Fitting a minibinder to the edge of a DUF35 protein

The surface this binder covers is an exposed beta strand on a bacterial DUF35 domain-containing protein, together with the aromatic loop that follows it and a nearby helix. The strand offers backbone hydrogen bonds, while the loop offers rings to pack against.

Target sequence: MTTERDYDKLLTVALDKAMPYDWSIGLHGSMFFQEIRENQRFVGIRCPKCNKVYVPPRRVCGPCYTEMDELVPLSDTGILRAFSTVNYPFIDPNTGGQRPVPYTYGYIQMDGADNIFSHIINETDVSKIEVGMRLKAVFKPKEEMQGHITDIIHFDIIS

Starting minibinder, 72 residues: ERITFPSNPEVDEDGNLYAYLAKKVDGEIVDEQRSLLYENFDESEWENYSLELFVFQNEDGEKAAKVFLSRH

Predicted starting complex, target first:
Amino acid sequence: MTTERDYDKLLTVALDKAMPYDWSIGLHGSMFFQEIRENQRFVGIRCPKCNKVYVPPRRVCGPCYTEMDELVPLSDTGILRAFSTVNYPFIDPNTGGQRPVPYTYGYIQMDGADNIFSHIINETDVSKIEVGMRLKAVFKPKEEMQGHITDIIHFDIIS
Amino acid sequence: ERITFPSNPEVDEDGNLYAYLAKKVDGEIVDEQRSLLYENFDESEWENYSLELFVFQNEDGEKAAKVFLSRH
């Protein structure tokens, strides 16, 4: 059974793989985590040129080379567009030490956004996961939040 | 329809590592395919790898999967 400390470590490693960009502190990153803490919802940002909404917020729309400043409140739900499940079948728990916990990360389109947000899915049995399923974010209690992507514990499958 | 792993990938008599993908409809395997993961795989390195199944929808709207190794 994974301890709380072991779970946080595994979550951090999986999120680093699923989120290939640097989560450095910035104004737009702060807006994202502030909205999560205060309202338990996502916020995106709209490009004034192409009208696409990006989550999490960022300063520049890449394709348009346009600065963005219109925040768009979103919800805590989205749709699963793709997923990866990572397993450790080669580690024998009887001879090879403790087997790492399997994890699934999803490529999620948040409702109202036009890009992909990646995060841990609270299911590791591939037979229970399908593209097109509806997902809902699960947040840490407000008093435990640190302004970090792990403030989102995982997404639950809801449909 | 769901895509599942076999429980364990296997090394054949030529030293090639394979994974099996099964497509199930109503709990029955209707298709099973073998994917080459690595040629001349050194089984002494076995425990240094994880197995990733990536499931997505391709450009034709069909469910698709890829299987690959990751060193950890």

All structures and binding effects here come from computer modelling rather than measurement.

At the start, L51, L53 and V55 in the binder's fourth strand pair with the backbone of target N87, T85 and F83. Binder P9, W46, Y49 and L69 gather around target F90. Each new design is made from the best design so far, and swaps always refer to the binder.

Problem: What does S35V do in the third strand?

Solution: It is expected to hurt. Binder S35 has no lasting contact with the target, yet with valine the model cannot place the binder reliably. The contacts do not explain why.

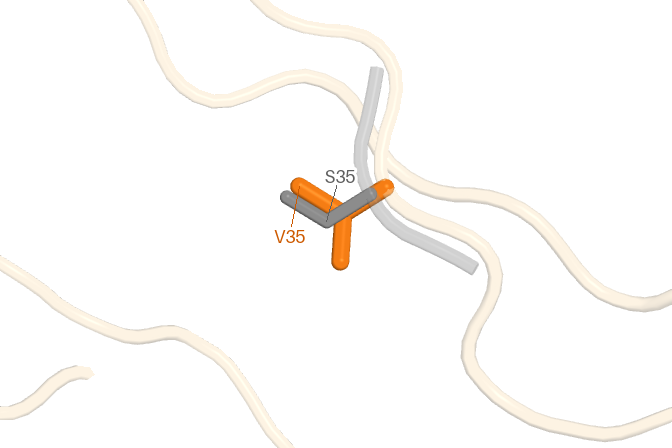
S35V, with the old side chain gray and the new one orange; target residues, blue in close-ups, are too distant to appear here. Only one of the repeated predictions is pictured each time, with dashes for its possible hydrogen bonds; the text follows the consensus of the predictions, so the two can differ.

Problem: How does E52L fare in the fourth strand?

Solution: The result is a predicted loss. Binder E52 hydrogen-bonds to target S84 and rests against S84 and V86, whereas the leucine design has no dependable binding mode. Leucine's side chain cannot make that hydrogen bond, which may be the cost.

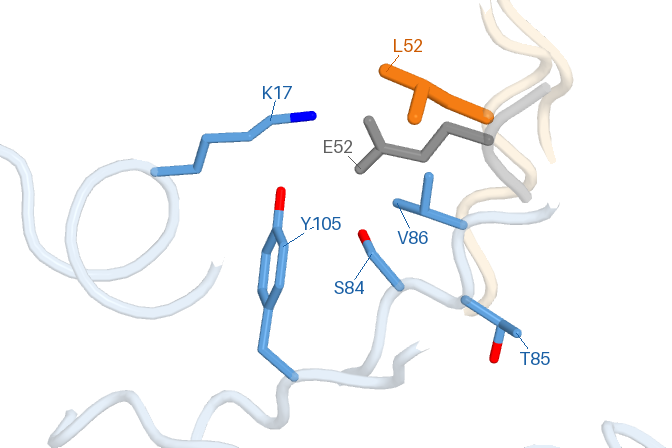
E52L beside target S84, T85 and V86.

Problem: What happens with R2P/N8G/L17F/L53Q?

Solution: The set is predicted to destabilize the complex. Binder R2 had hydrogen-bonded to the backbone of target S127, and binder L53 had leaned on target V126. No trustworthy arrangement emerges afterward. Losing arginine's donor groups or leucine's nonpolar surface could matter, but neither is tested alone.

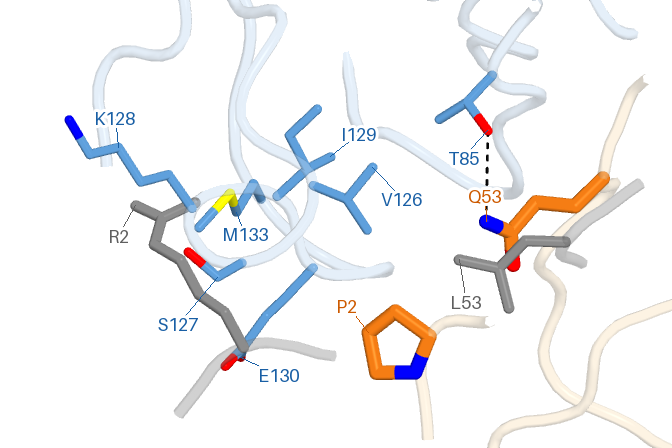
L53Q and R2P near target T85, V126, S127 and E130.

Problem: And what about E1G/I3V/S50A/S70I?

Solution: This is a large predicted gain, and it becomes the best design so far. In the fifth strand, binder I70 reaches target V86, where serine had no stable contact. Binder A50 keeps serine's place against target Y88, and the swaps at the N-terminus make glancing contact at most. The binder shifts, and its R2 stops packing against target S127. Covering valine with isoleucine is a plausible source of the gain, though the swaps share the credit.

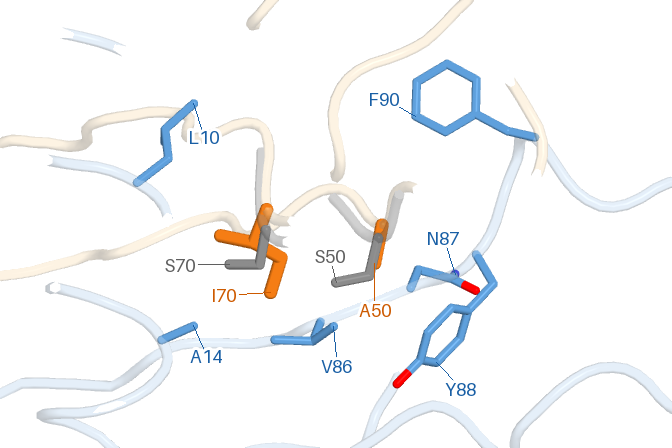
S50A and S70I with target V86, N87, Y88 and F90.

Problem: Where does E13P/W46L/Y49F/I70S lead?

Solution: It is expected to hurt badly. Binder W46 and Y49 had packed against target F90, and binder I70 against target V86; now the binder's placement is uncertain. Shrinking the tryptophan and restoring the serine probably remove useful nonpolar surface.

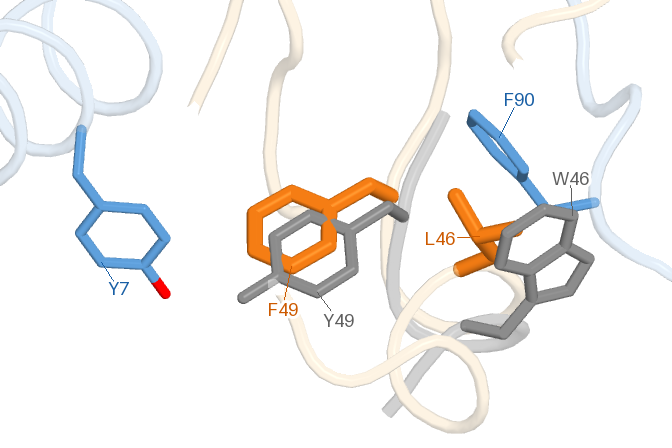
Y49F and W46L near target Y7 and F90.

Problem: Does D31L, in the third strand, change anything?

Solution: Yes, it brings a large predicted loss. Neither residue engages the target, but the binder moves and its F5 comes away from target T85, N87 and V126. The effect appears to be indirect.

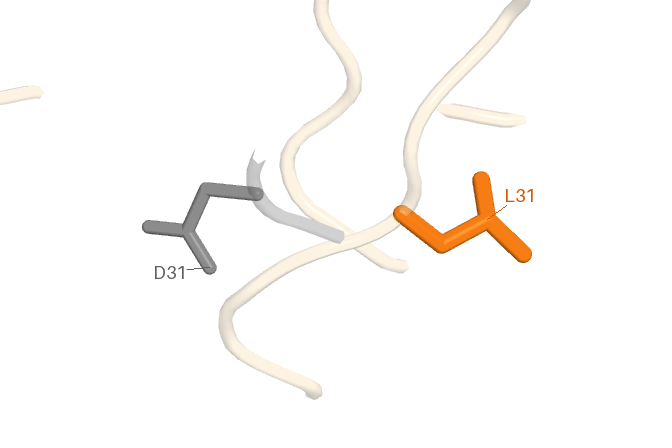
D31L, with no target residue near enough to show.

Problem: How does the fourth strand take L51Y?

Solution: The swap is predicted to destabilize the complex. Tyrosine keeps the backbone bond to target N87 and the contact with P89, but lacks leucine's contact with F90. As the binder shifts, its N8 meets target P89, its F5 leaves target T85 and N87, and its F54 leaves target F83. The ring may be awkward to accommodate.

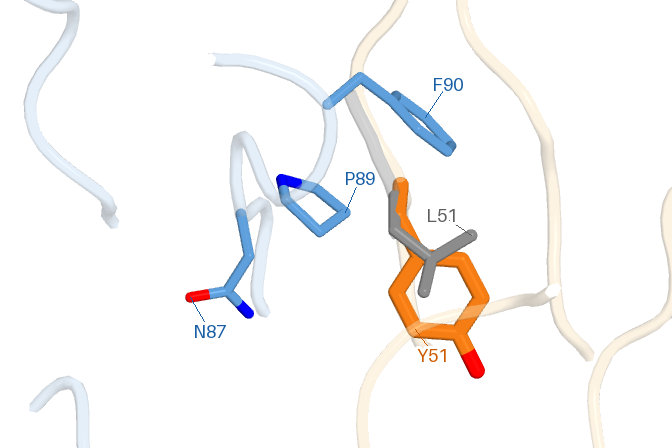
L51Y against target N87, P89 and F90.

Problem: What does L51F do at the same position?

Solution: It too is expected to hurt. Phenylalanine retains leucine's contacts with target N87, P89 and F90, and binder K63 even gains one with target E130. The contacts leave this loss unexplained, but it suggests that tyrosine's hydroxyl is not the whole trouble.

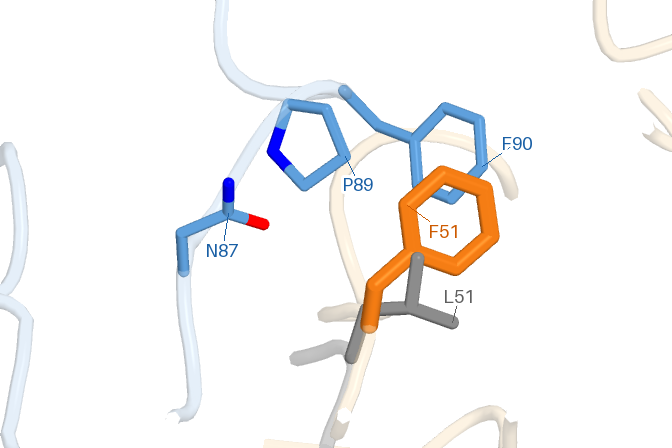
L51F against target N87, P89 and F90.

Problem: What does S35V do now that E1G/I3V/S50A/S70I is in place?

Solution: This time it is expected to help, and it is carried forward. The binder repositions, although neither serine nor valine holds on to the target. Valine generally suits beta strands, but that alone cannot explain opposite outcomes for the same swap. Its effect seems to depend on the rest of the sequence.

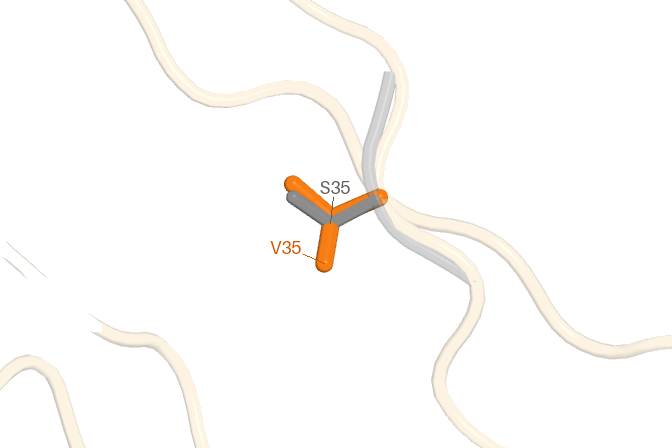
S35V, with no target residue in drawing range.

Problem: How does L21H/E47M/A50T/L69R compare?

Solution: The predicted loss is large, and the model finds no convincing complex. Previously, binder E47 touched target I91 and hydrogen-bonded to the D92 backbone, while binder A50 and L69 lay against target Y88 and F90. Methionine removes a like charge near target D92 but also gives up that bond, and arginine puts a charge into a nonpolar cluster. Either drawback could contribute.

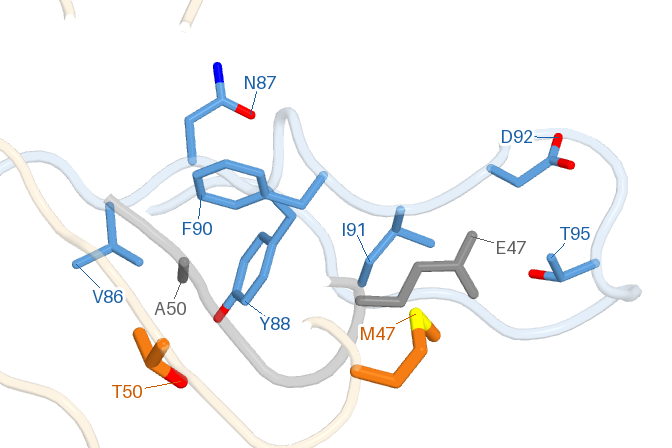
E47M and A50T near target Y88, F90, I91 and D92.

Problem: What comes of P6E in the first strand?

Solution: It is predicted to stabilize the complex greatly and joins the best design so far. Position 6 has no persistent target contact before or after, but the binder settles differently. Its V3 backbone hydrogen-bonds to target E130, its F41 meets target F90, and its E52 forms a salt bridge with target R5. Binder W46 and E47 loosen their hold on the aromatic loop. Removing proline's backbone constraint may permit this rearrangement.

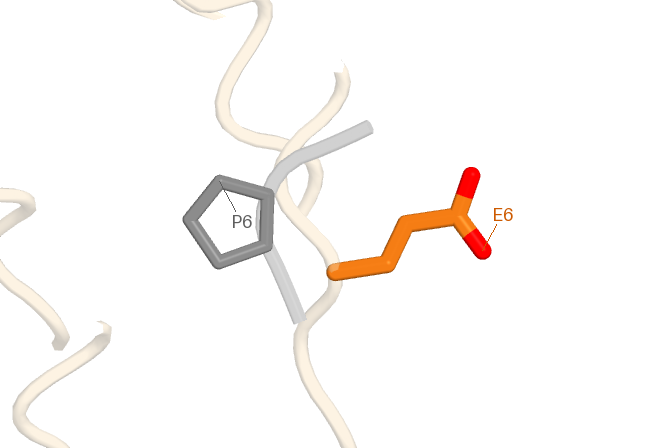
P6E, with no target residue close by.

Problem: What is the effect of E47Q/E52D/F56M/I70A?

Solution: Together they are expected to hurt a great deal. Binder D52 still hydrogen-bonds to target S84 but loses the salt bridge to R5, and binder A70 loses isoleucine's contact with target V86. Binder positions 47 and 56 only graze the target either way. The shorter side chains at 52 and 70 are reasonable suspects.

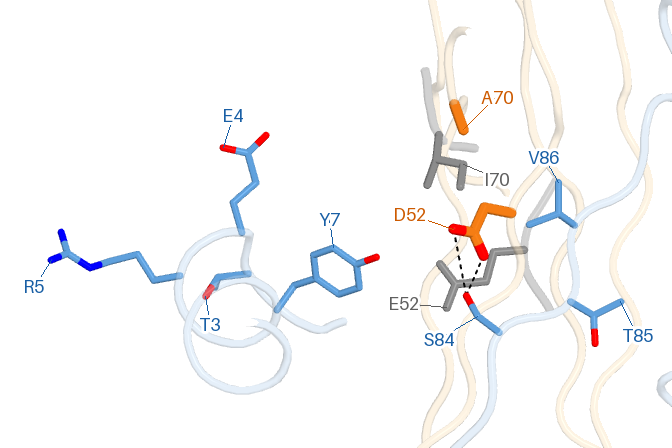
E52D and I70A with target R5, S84 and V86.

Problem: What does Y49F do by itself?

Solution: Predicted binding is about the same, so tyrosine stays. Either ring sits against target F90, suggesting that the hydroxyl adds little. The salt bridge between binder E52 and target R5 disappears without an evident penalty.

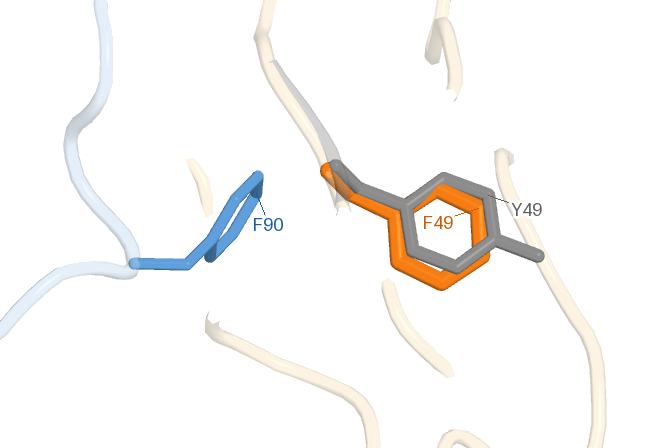
Y49F next to target F90.

Problem: How does H72W fare at the C-terminus?

Solution: It gives a predicted loss. Tryptophan keeps histidine's contact with target Y88 and adds R99 and V101. However, the binder shifts: its P9 and Y49 leave target F90 as its W46 returns there, and the salt bridge to target R5 breaks. The extra contacts may come at the expense of the overall fit.

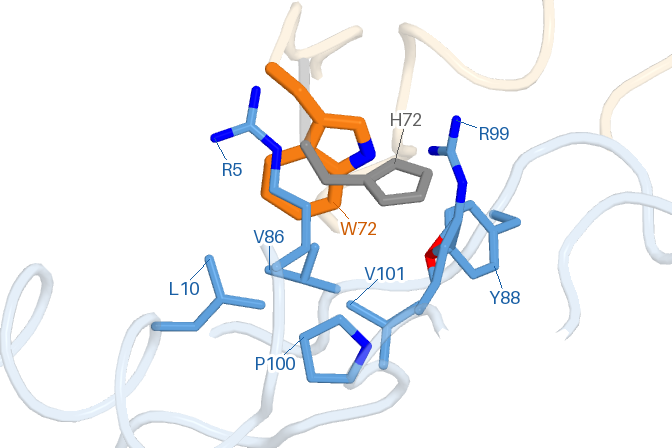
H72W among target Y88, R99, P100 and V101.

Problem: What follows from V3N/W46F/A50Q/F56N?

Solution: The combination is predicted to destabilize the complex severely, with no reliable placement for the binder. Its small A50 had fitted against target Y88, where glutamine may be too bulky. Asparagine at binder positions 3 and 56 could also weaken their strands. The individual effects cannot be separated.

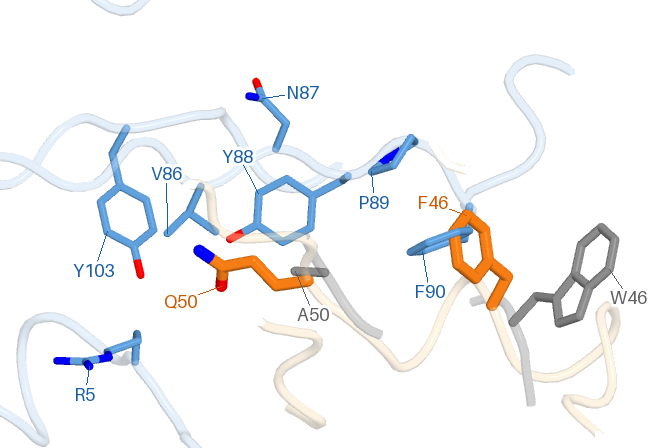
A50Q and W46F near target Y88, P89 and F90.

Problem: Does K63R make a difference in the fifth strand?

Solution: The prediction is essentially unchanged, and lysine is retained. Both positive side chains form a salt bridge with target E130, hydrogen-bond to the V131 backbone and rest against V131. Binder R2 loses its bond to target S127, apparently at little cost.

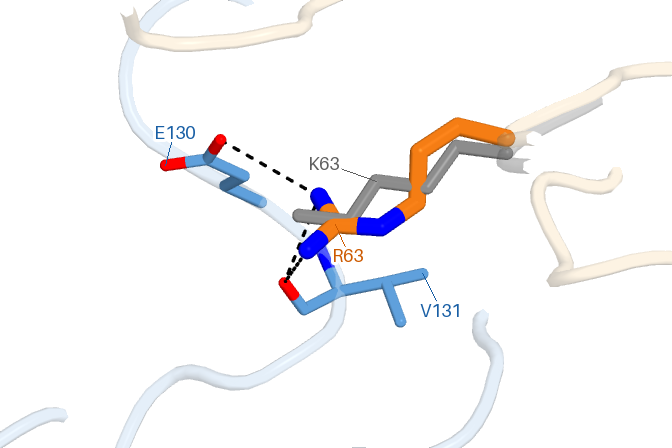
K63R beside target E130 and V131.

Problem: What about F56I in the fourth strand?

Solution: A large predicted loss follows. Binder F56 only brushes target R81, A82 and V131, yet with isoleucine the model cannot settle on a complex. Such light contact does not account for the outcome; the ring may support the binder's own fold.

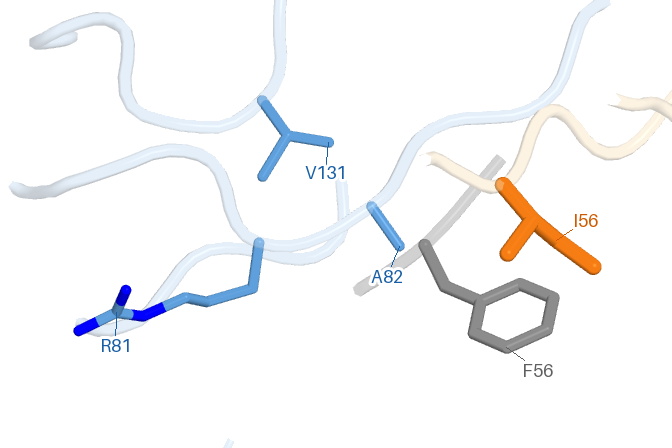
F56I near target R81, A82 and V131.

Problem: How does the first strand respond to P9I?

Solution: The swap is expected to hurt. Isoleucine meets target P89 and F90 just as proline does, but the binder moves. Its W46 regains target F90, while its I70 leaves target V86 and its E52 loses the salt bridge to target R5. Proline's rigidity may help hold the alignment here.

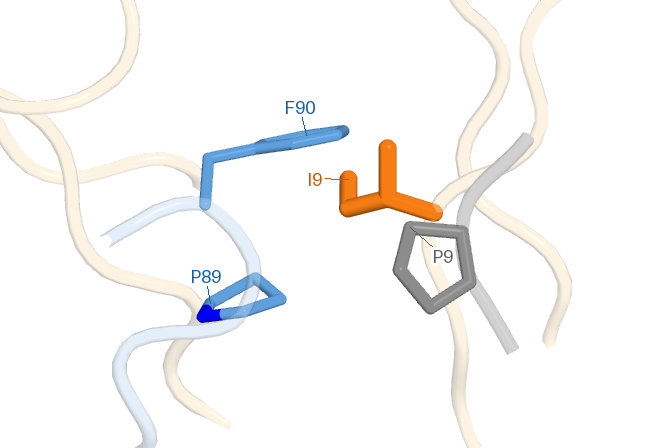
P9I against target P89 and F90.

Problem: What happens when L51E puts a charge in the fourth strand?

Solution: There is no clear predicted gain or loss, so leucine remains. Glutamate preserves the backbone bond to target N87 and the packing against P89, though neighboring binder E52 loses its salt bridge. Alongside the earlier aromatic swaps, this suggests that shape matters more than polarity at position 51.

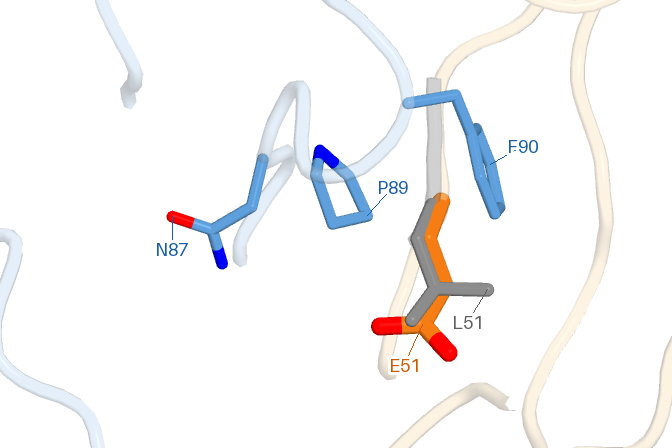
L51E alongside target N87, P89 and F90.

The best design overall carries E1G/I3V/P6E/S35V/S50A/S70I. It shows a large predicted gain over the start, and its interface is modelled with confidence.

Final sequence: GRVTFESNPEVDEDGNLYAYLAKKVDGEIVDEQRVLLYENFDESEWENYALELFVFQNEDGEKAAKVFLIRH

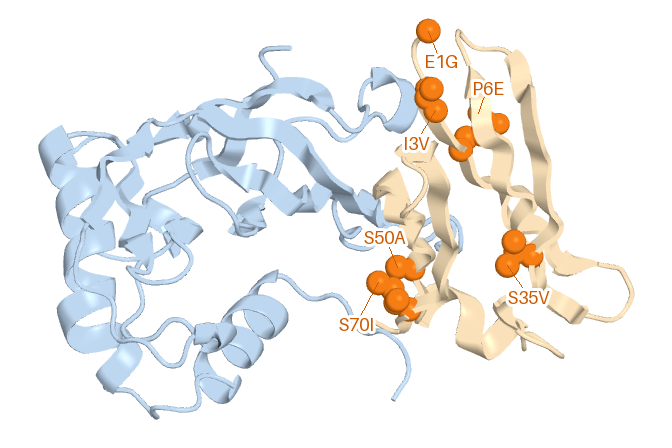
The final complex, with the target pale blue, the binder pale orange and side chains that differ from the start as orange spheres.

The predictions favor a binder that extends the target's sheet, with positions 51, 53 and 55 bonding to the backbone of target N87, T85 and F83. Around that strand they favor nonpolar cover: binder P9, L17, F41, Y49 and L69 around target F90, a small residue at 50 against target Y88, isoleucine at 70 on target V86, and binder F54 over target A82, F83 and Y107.

For polar contacts, they favor glutamate at binder 52 facing target S84, and lysine or arginine at 63 facing target E130. The salt bridge to target R5 appears dispensable. Positions with little or no contact count too: in this sequence, the model prefers glutamate at 6, valine at 35 and phenylalanine at 56.

The predictions argue against aromatic rings at binder 51, leucine at 31 or 52, isoleucine at 9 or 56, and tryptophan at 72. Several of these keep their local contacts while disturbing distant ones, so a swap is best judged across the whole interface.